Side-chain swaps in a nanobody against a Roseivirga protein

A tryptophan, the largest of the amino acids, sat on one strand of the site where a nanobody was modelled against an N-acetyltransferase domain-containing protein from Roseivirga. Every structure and binding effect here was computed, and none was measured.

The target sequence was: MESRLKSDDLGGEFQVWEGEAKVAYMMFSKPFADRIIIQHTQVDQSQKGKGLGKLLFDQMIDYATKNGLLVVPRCNFTQRMFEKYPEYRGLL

The nanobody began as: QVQLVESGGGLVQVGGSLRLSCVVSGSVAGSNRIGWYRQAPGKRREMVADINELGVARYAGSVKGRFTISRDNAKKTSYLQMNNVKPEDTGVYYCRLNGDNIYWGQGTQVTVSS

The two are predicted to dock like this:
Amino acid sequence: MESRLKSDDLGGEFQVWEGEAKVAYMMFSKPFADRIIIQHTQVDQSQKGKGLGKLLFDQMIDYATKNGLLVVPRCNFTQRMFEKYPEYRGLL
Amino acid sequence: QVQLVESGGGLVQVGGSLRLSCVVSGSVAGSNRIGWYRQAPGKRREMVADINELGVARYAGSVKGRFTISRDNAKKTSYLQMNNVKPEDTGVYYCRLNGDNIYWGQGTQVTVSS
């Protein structure tokens, strides 16, 4: 499993790869300089139960923290993760 | 090497229609998302629409109900159908692919005139 971030100034994806297959991703946009909007999280059905959603969430939290960005969670998975892990709500 | 080539731009009258195409050449590993972005003079490039390999599309609010994005995976082509165009739709339209990397086309000019 390999984590990647593919993004430019308009947004991108946090990704998880197994070989040449992208097995999970979290898509975001950057319409403003101070925040990212998390719009969709996808995990391949064959990979469910392996914690890939949490891996994407942790990658996103690290990125936002290191870059001084606020997070607007517009997908259900990300909203639930902020409810489950209240220590990160300061990024909202 | 991966290249994106847009076509179909041009002059269109207010209320008219235009169809843009983006052809992807080369090999992109894994799943990807193709989108259309536009840039008016003096403005930031903004998302218009995008679509994943399963055909699930998203639209900017300013084009929702007027534009339709689609893709043909066998032809490695994305289409943007622009209906009921408005003067604010004028700009350079760029194809963007996010997959194993981010790739951009050179753009195609759309000019909406009365």

Numbering runs sequentially along each chain, without an antibody scheme. That tryptophan, target W17, lay against the binder's A29 in CDR1 and D100 in CDR3. Target D8 formed a salt bridge with binder R96, and target L10 rested among the binder's framework residues Y37, R45 and W104. Each variant was built on the running best, initially this starting design, and compared with it.

The first swap, G30V, was predicted to boost binding greatly, and the variant became the running best. In CDR1, the glycine had only grazed target W17, E20 and K22, and the valine made no lasting contact. Elsewhere, binder N52 gained a hydrogen bond to target Q42, as did the binder's G99 backbone to target K22, while some packing was lost. Valine may have helped indirectly by restricting a flexible loop.

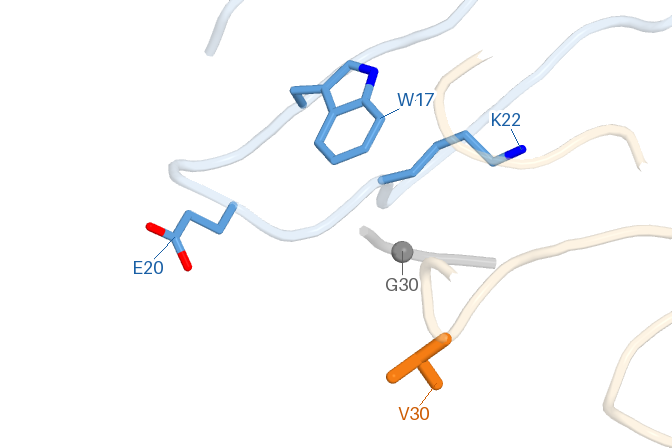
G30V is shown with the old side chain in gray, the new in orange, and target W17, E20 and K22 in blue. Only one of the repeated predictions is pictured each time, with dashes for its possible hydrogen bonds; the text counts only contacts that most of the models share.

N52K+G99Q was predicted to diminish binding sharply. It altered both residues that had just gained hydrogen bonds, one in CDR2 and one in CDR3, and no reliable binding arrangement emerged. Lysine may have been too long to replace the asparagine, or glutamine may have crowded a closely approaching backbone.

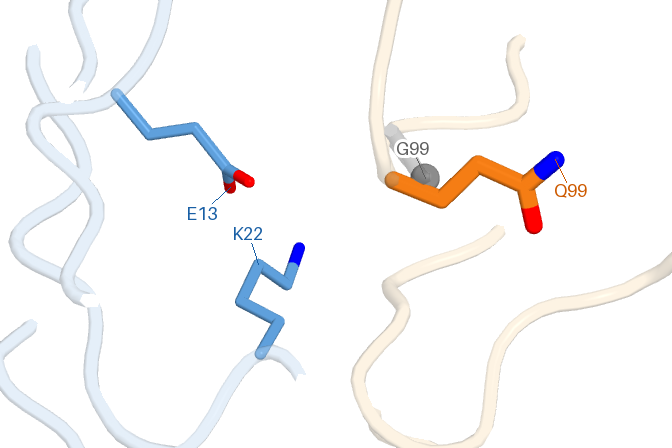
G99Q is laid onto the earlier design's pose, beside target E13 and K22.

D100V+N101Q, in CDR3, was also predicted to diminish binding greatly. The original pair had rested on target W17 and K6, respectively, whereas the variant could not be placed with confidence. Either the branched valine or the longer glutamine might have disturbed the loop.

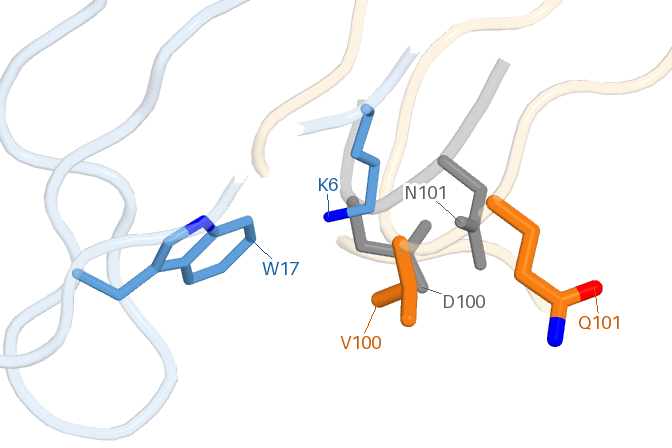
D100V+N101Q appears with target K6 and W17.

The single swap N101G was predicted to diminish binding. Asparagine had lain against target K6, which glycine scarcely reached. Removing the side chain may also have made CDR3 more flexible, and so costlier to hold in place.

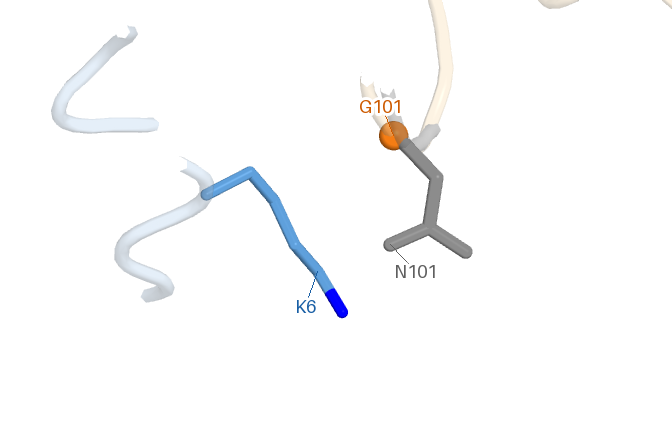
N101G is shown beside target K6.

For S31Y+D50M, the prediction was severely diminished binding. S31 in CDR1 had hydrogen-bonded through its backbone to target K22, and D50 in CDR2 had just brushed target M27. Both replacements were larger and more hydrophobic, but without a dependable pose neither could be blamed.

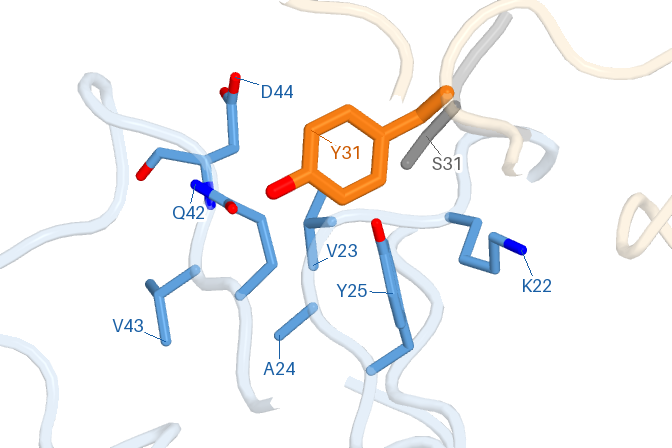
S31Y is shown among target residues including K22, Y25 and Q42.

N101D left predicted binding about the same and was set aside. Aspartate, nearly identical to asparagine in shape, leaned on target K6 as before. A negative charge beside that lysine brought no evident benefit.

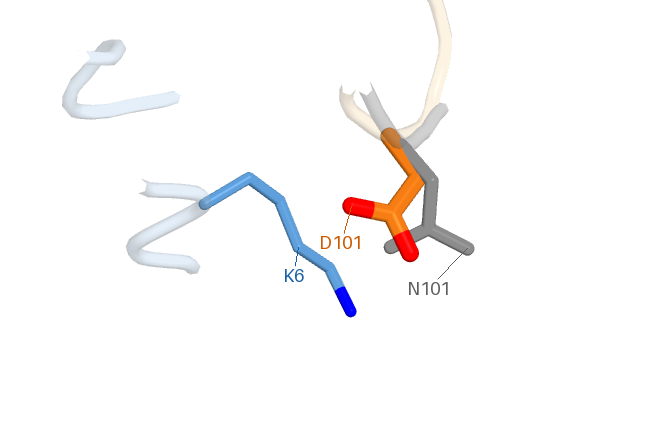
N101D appears next to target K6.

D100F+I102F was predicted to diminish binding steeply. In CDR3, D100 had met target W17, and I102 had lain along target S7 and D8. The variant found no convincing pose, perhaps because one or both aromatic rings needed more room than the site offered.

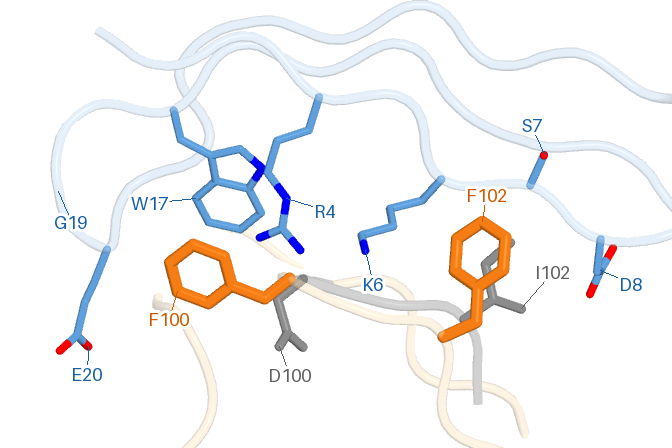
D100F+I102F is shown with target residues including S7, D8 and W17.

With S31W+D50W, predicted binding was essentially unchanged, and the running best stayed. Binder W31 gave up the serine's hold on target K22, while binder W50 settled against target M27 and H40, both plausible partners for a broad ring. Binder N32 also came against target K22 and Y25. Gains and losses may have cancelled, and bulk alone evidently did not explain the result for S31Y+D50M.

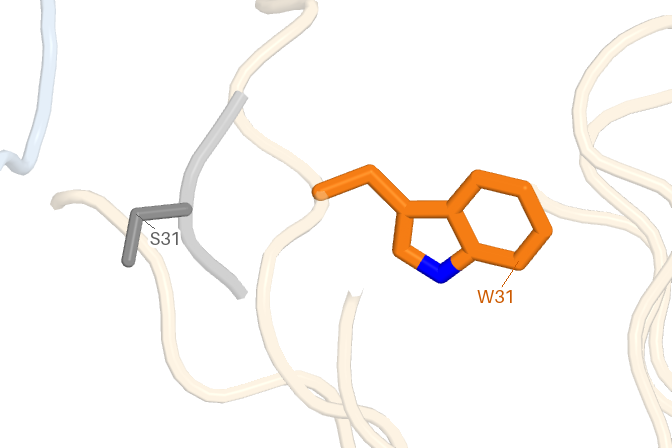
S31W is shown with the old binder laid onto the new pose and no target residue near enough to draw.

N32V+R96K was predicted to diminish binding heavily. N32 in CDR1 had hardly touched target K22, but R96 in CDR3 had both paired with target D8 and hydrogen-bonded to the backbone of target G11. Lysine keeps the charge without arginine's forked, hydrogen-bonding tip, which made R96K the likelier cause, though there was no trustworthy pose to confirm it.

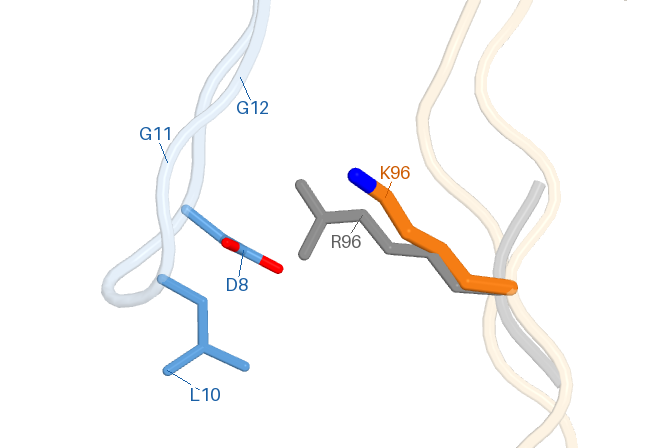
R96K is laid onto the earlier design's pose, near target D8, L10 and G11.

Greatly diminished binding was also predicted for S31I+I102N. It put a branched hydrophobic residue where serine had met target K22, and a polar one where isoleucine had covered target S7 and D8. The binder's placement became uncertain, and the two effects could not be separated.

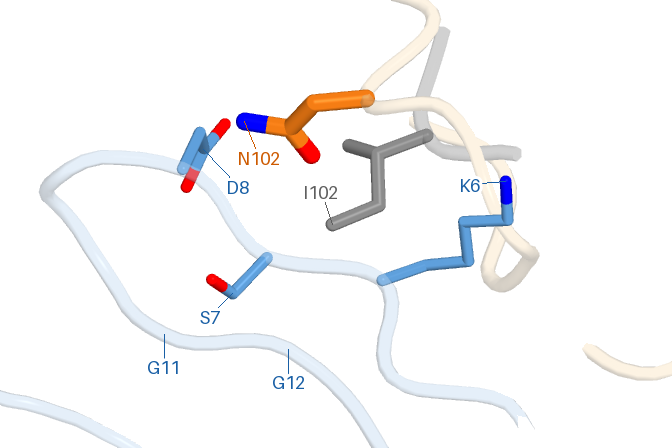
I102N is laid onto the earlier design's pose, near target K6, S7 and D8.

I102P alone was predicted to diminish binding drastically. Isoleucine's fit against target S7 and D8 gave way to an unresolved interface, showing that this position was sensitive in its own right. Proline constrains the backbone and lacks an amide hydrogen, so it may have distorted CDR3 as well as spoiling the packing.

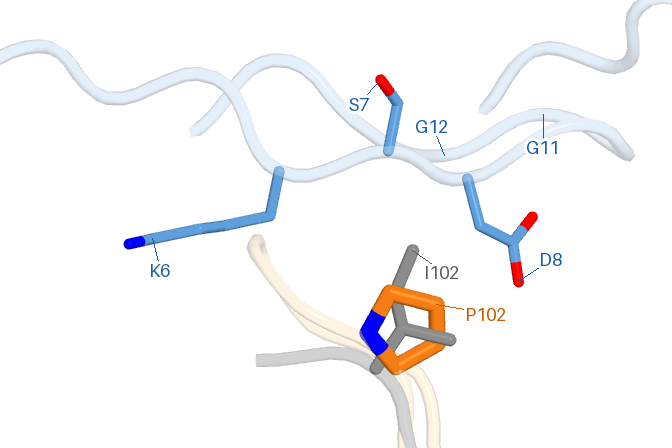
I102P is laid onto the earlier design's pose, beside target K6, S7 and D8.

R58F+N101D was predicted to boost binding, and both swaps entered the running best. In CDR2, arginine had only skimmed target M27 and Q39, whereas phenylalanine pressed against the ring of target H40. Binder D101 kept faint contact with target K6, and binder R33 gained a salt bridge to target E13. Since N101D alone had been neutral, the aromatic swap probably supplied the gain.

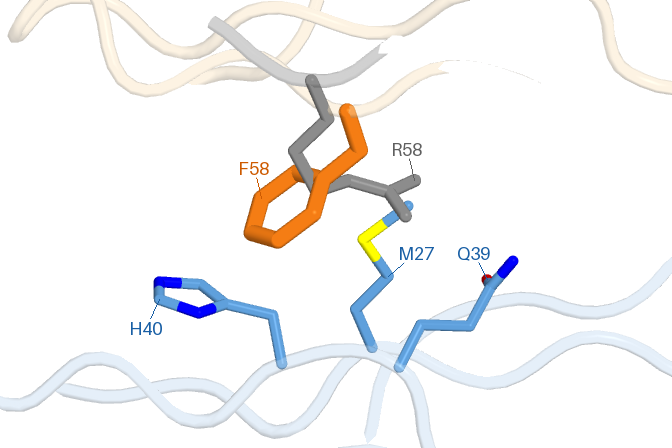
R58F is shown with target M27, Q39 and H40.

R33N+R96Y was predicted to diminish binding by a wide margin. In CDR1, asparagine traded the salt bridge to target E13 for hydrogen bonds to target E13 and K22. Tyrosine at 96 touched target M27, abandoning the links to target D8 and G11, and binder Y37 came away from target L10. Losing the grip on that stretch of the target was a plausible cause.

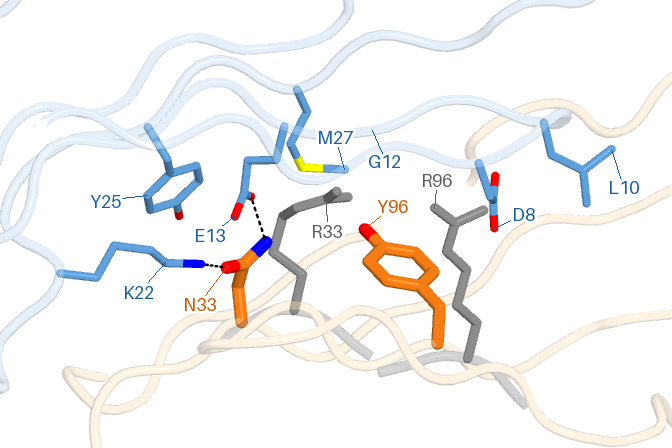
R33N+R96Y appears with target residues including D8, E13, K22 and M27.

N52A+R96N was likewise predicted to diminish binding greatly. Alanine could not supply N52's hydrogen bonds to target Y25 and Q42, and a short, neutral asparagine could not form the salt bridge to target D8. No credible pose remained, and either loss could have contributed.

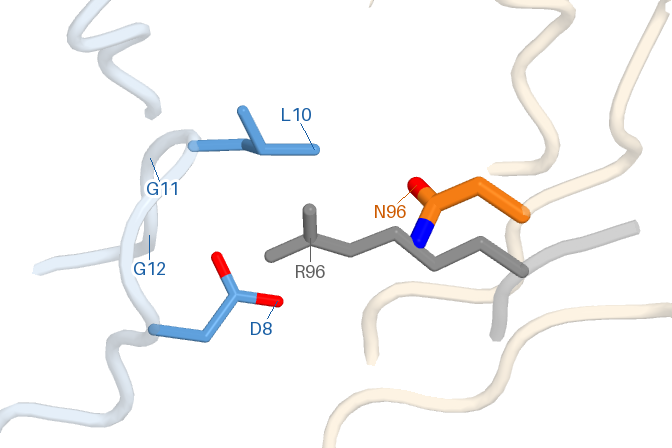
R96N is shown near target D8, L10 and G11.

For R33K+N98L, binding was predicted to diminish sharply. Lysine kept contact with target M27 but lost arginine's contacts with target E13 and Y25. In CDR3, leucine lay against target G12 and E13, where asparagine had met E13. That acidic side chain may have ended up partly buried without a compensating charge.

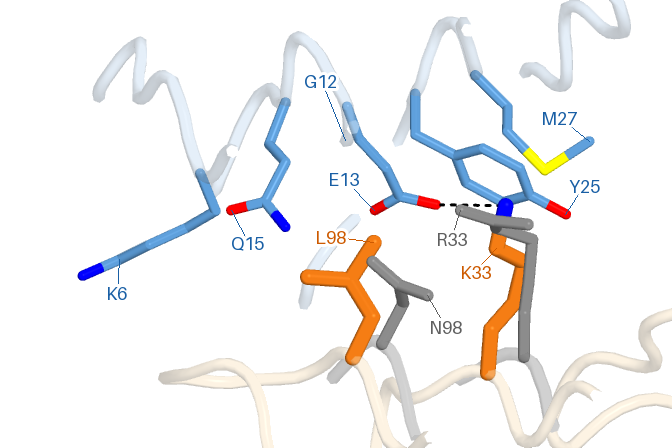
R33K+N98L is shown with target residues including G12, E13, Y25 and M27.

R33V+G99S was predicted to boost binding and became the running best. Valine surrendered the salt bridge to target E13 but nestled against target Y25, M27 and H40, a patch that seemed to suit a compact hydrophobic group. Serine preserved glycine's backbone hydrogen bonds to target Q15 and K22. Neither swap was tested alone, but the salt bridge was dispensable in this setting.

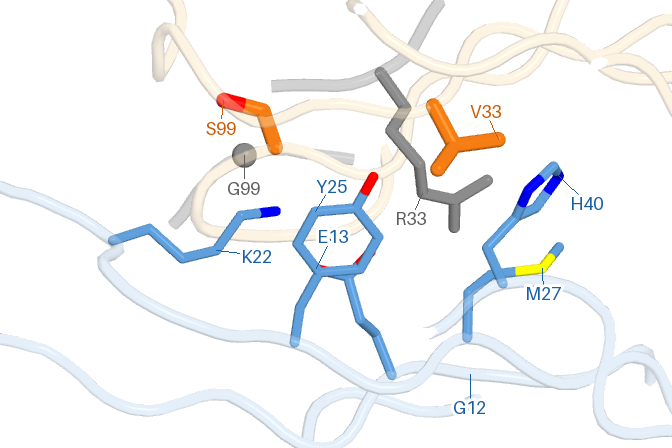
R33V+G99S appears with target residues including K22, Y25, M27 and H40.

D100E+D101E made no appreciable difference to predicted binding and was not kept. Binder E100 still rested on target W17, and the longer reach of binder E101 gave a salt bridge to target K6. Such pairs compete with water, which may explain why this one added so little.

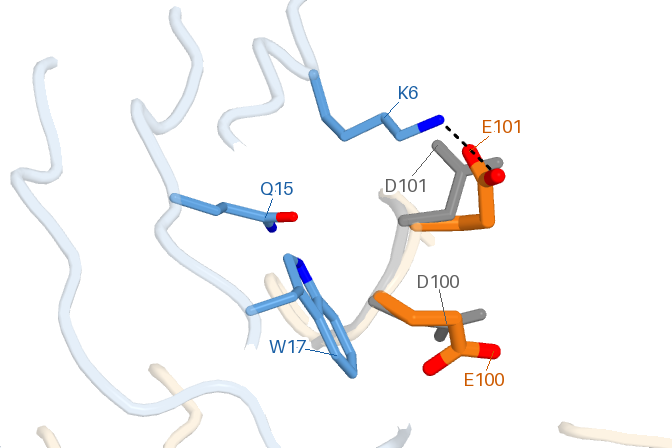
D100E+D101E is shown with target K6, Q15 and W17.

The best design overall carried G30V+R33V+R58F+G99S+N101D. Its interface was modelled with confidence, and together these swaps were predicted to boost binding greatly over the start.

Its sequence was: QVQLVESGGGLVQVGGSLRLSCVVSGSVAVSNVIGWYRQAPGKRREMVADINELGVAFYAGSVKGRFTISRDNAKKTSYLQMNNVKPEDTGVYYCRLNSDDIYWGQGTQVTVSS

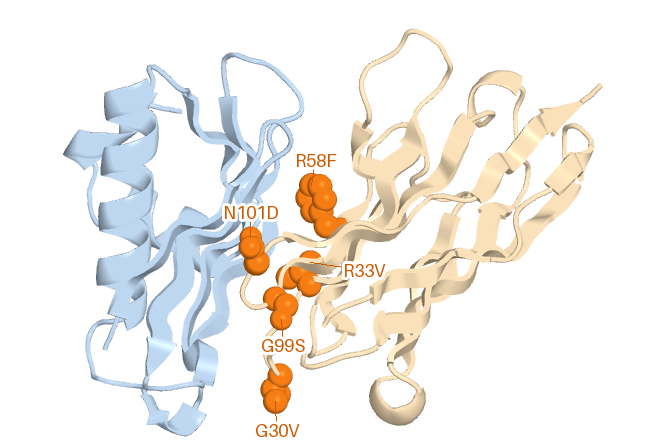
The final complex is shown with the target in pale blue, the binder in pale orange, and side chains that differ from the start as orange spheres.

What, then, did this target want? Along its stretch from S7 to G11, the predictions favored keeping the binder's original residues: arginine at 96 to pair with target D8, isoleucine at 102 alongside, and Y37, R45 and W104 around target L10. Across target Y25, M27, Q39 and H40, they favored a design with a compact hydrophobic residue at binder position 33, an aromatic ring at 58, which finally lay against target Q39 and R74, and hydrogen-bonding side chains at 50, 52 and 53. They also favored valine at 30 and a small residue at 99, with its backbone bonded to target Q15 and K22. An acidic residue at 100 served against target W17.

The predictions argued against glycine at 101 and proline at 102. They also discouraged any replacement of R96, other swaps at 102, and hydrophobic residues at 100, although those warnings were less certain because each came from paired swaps.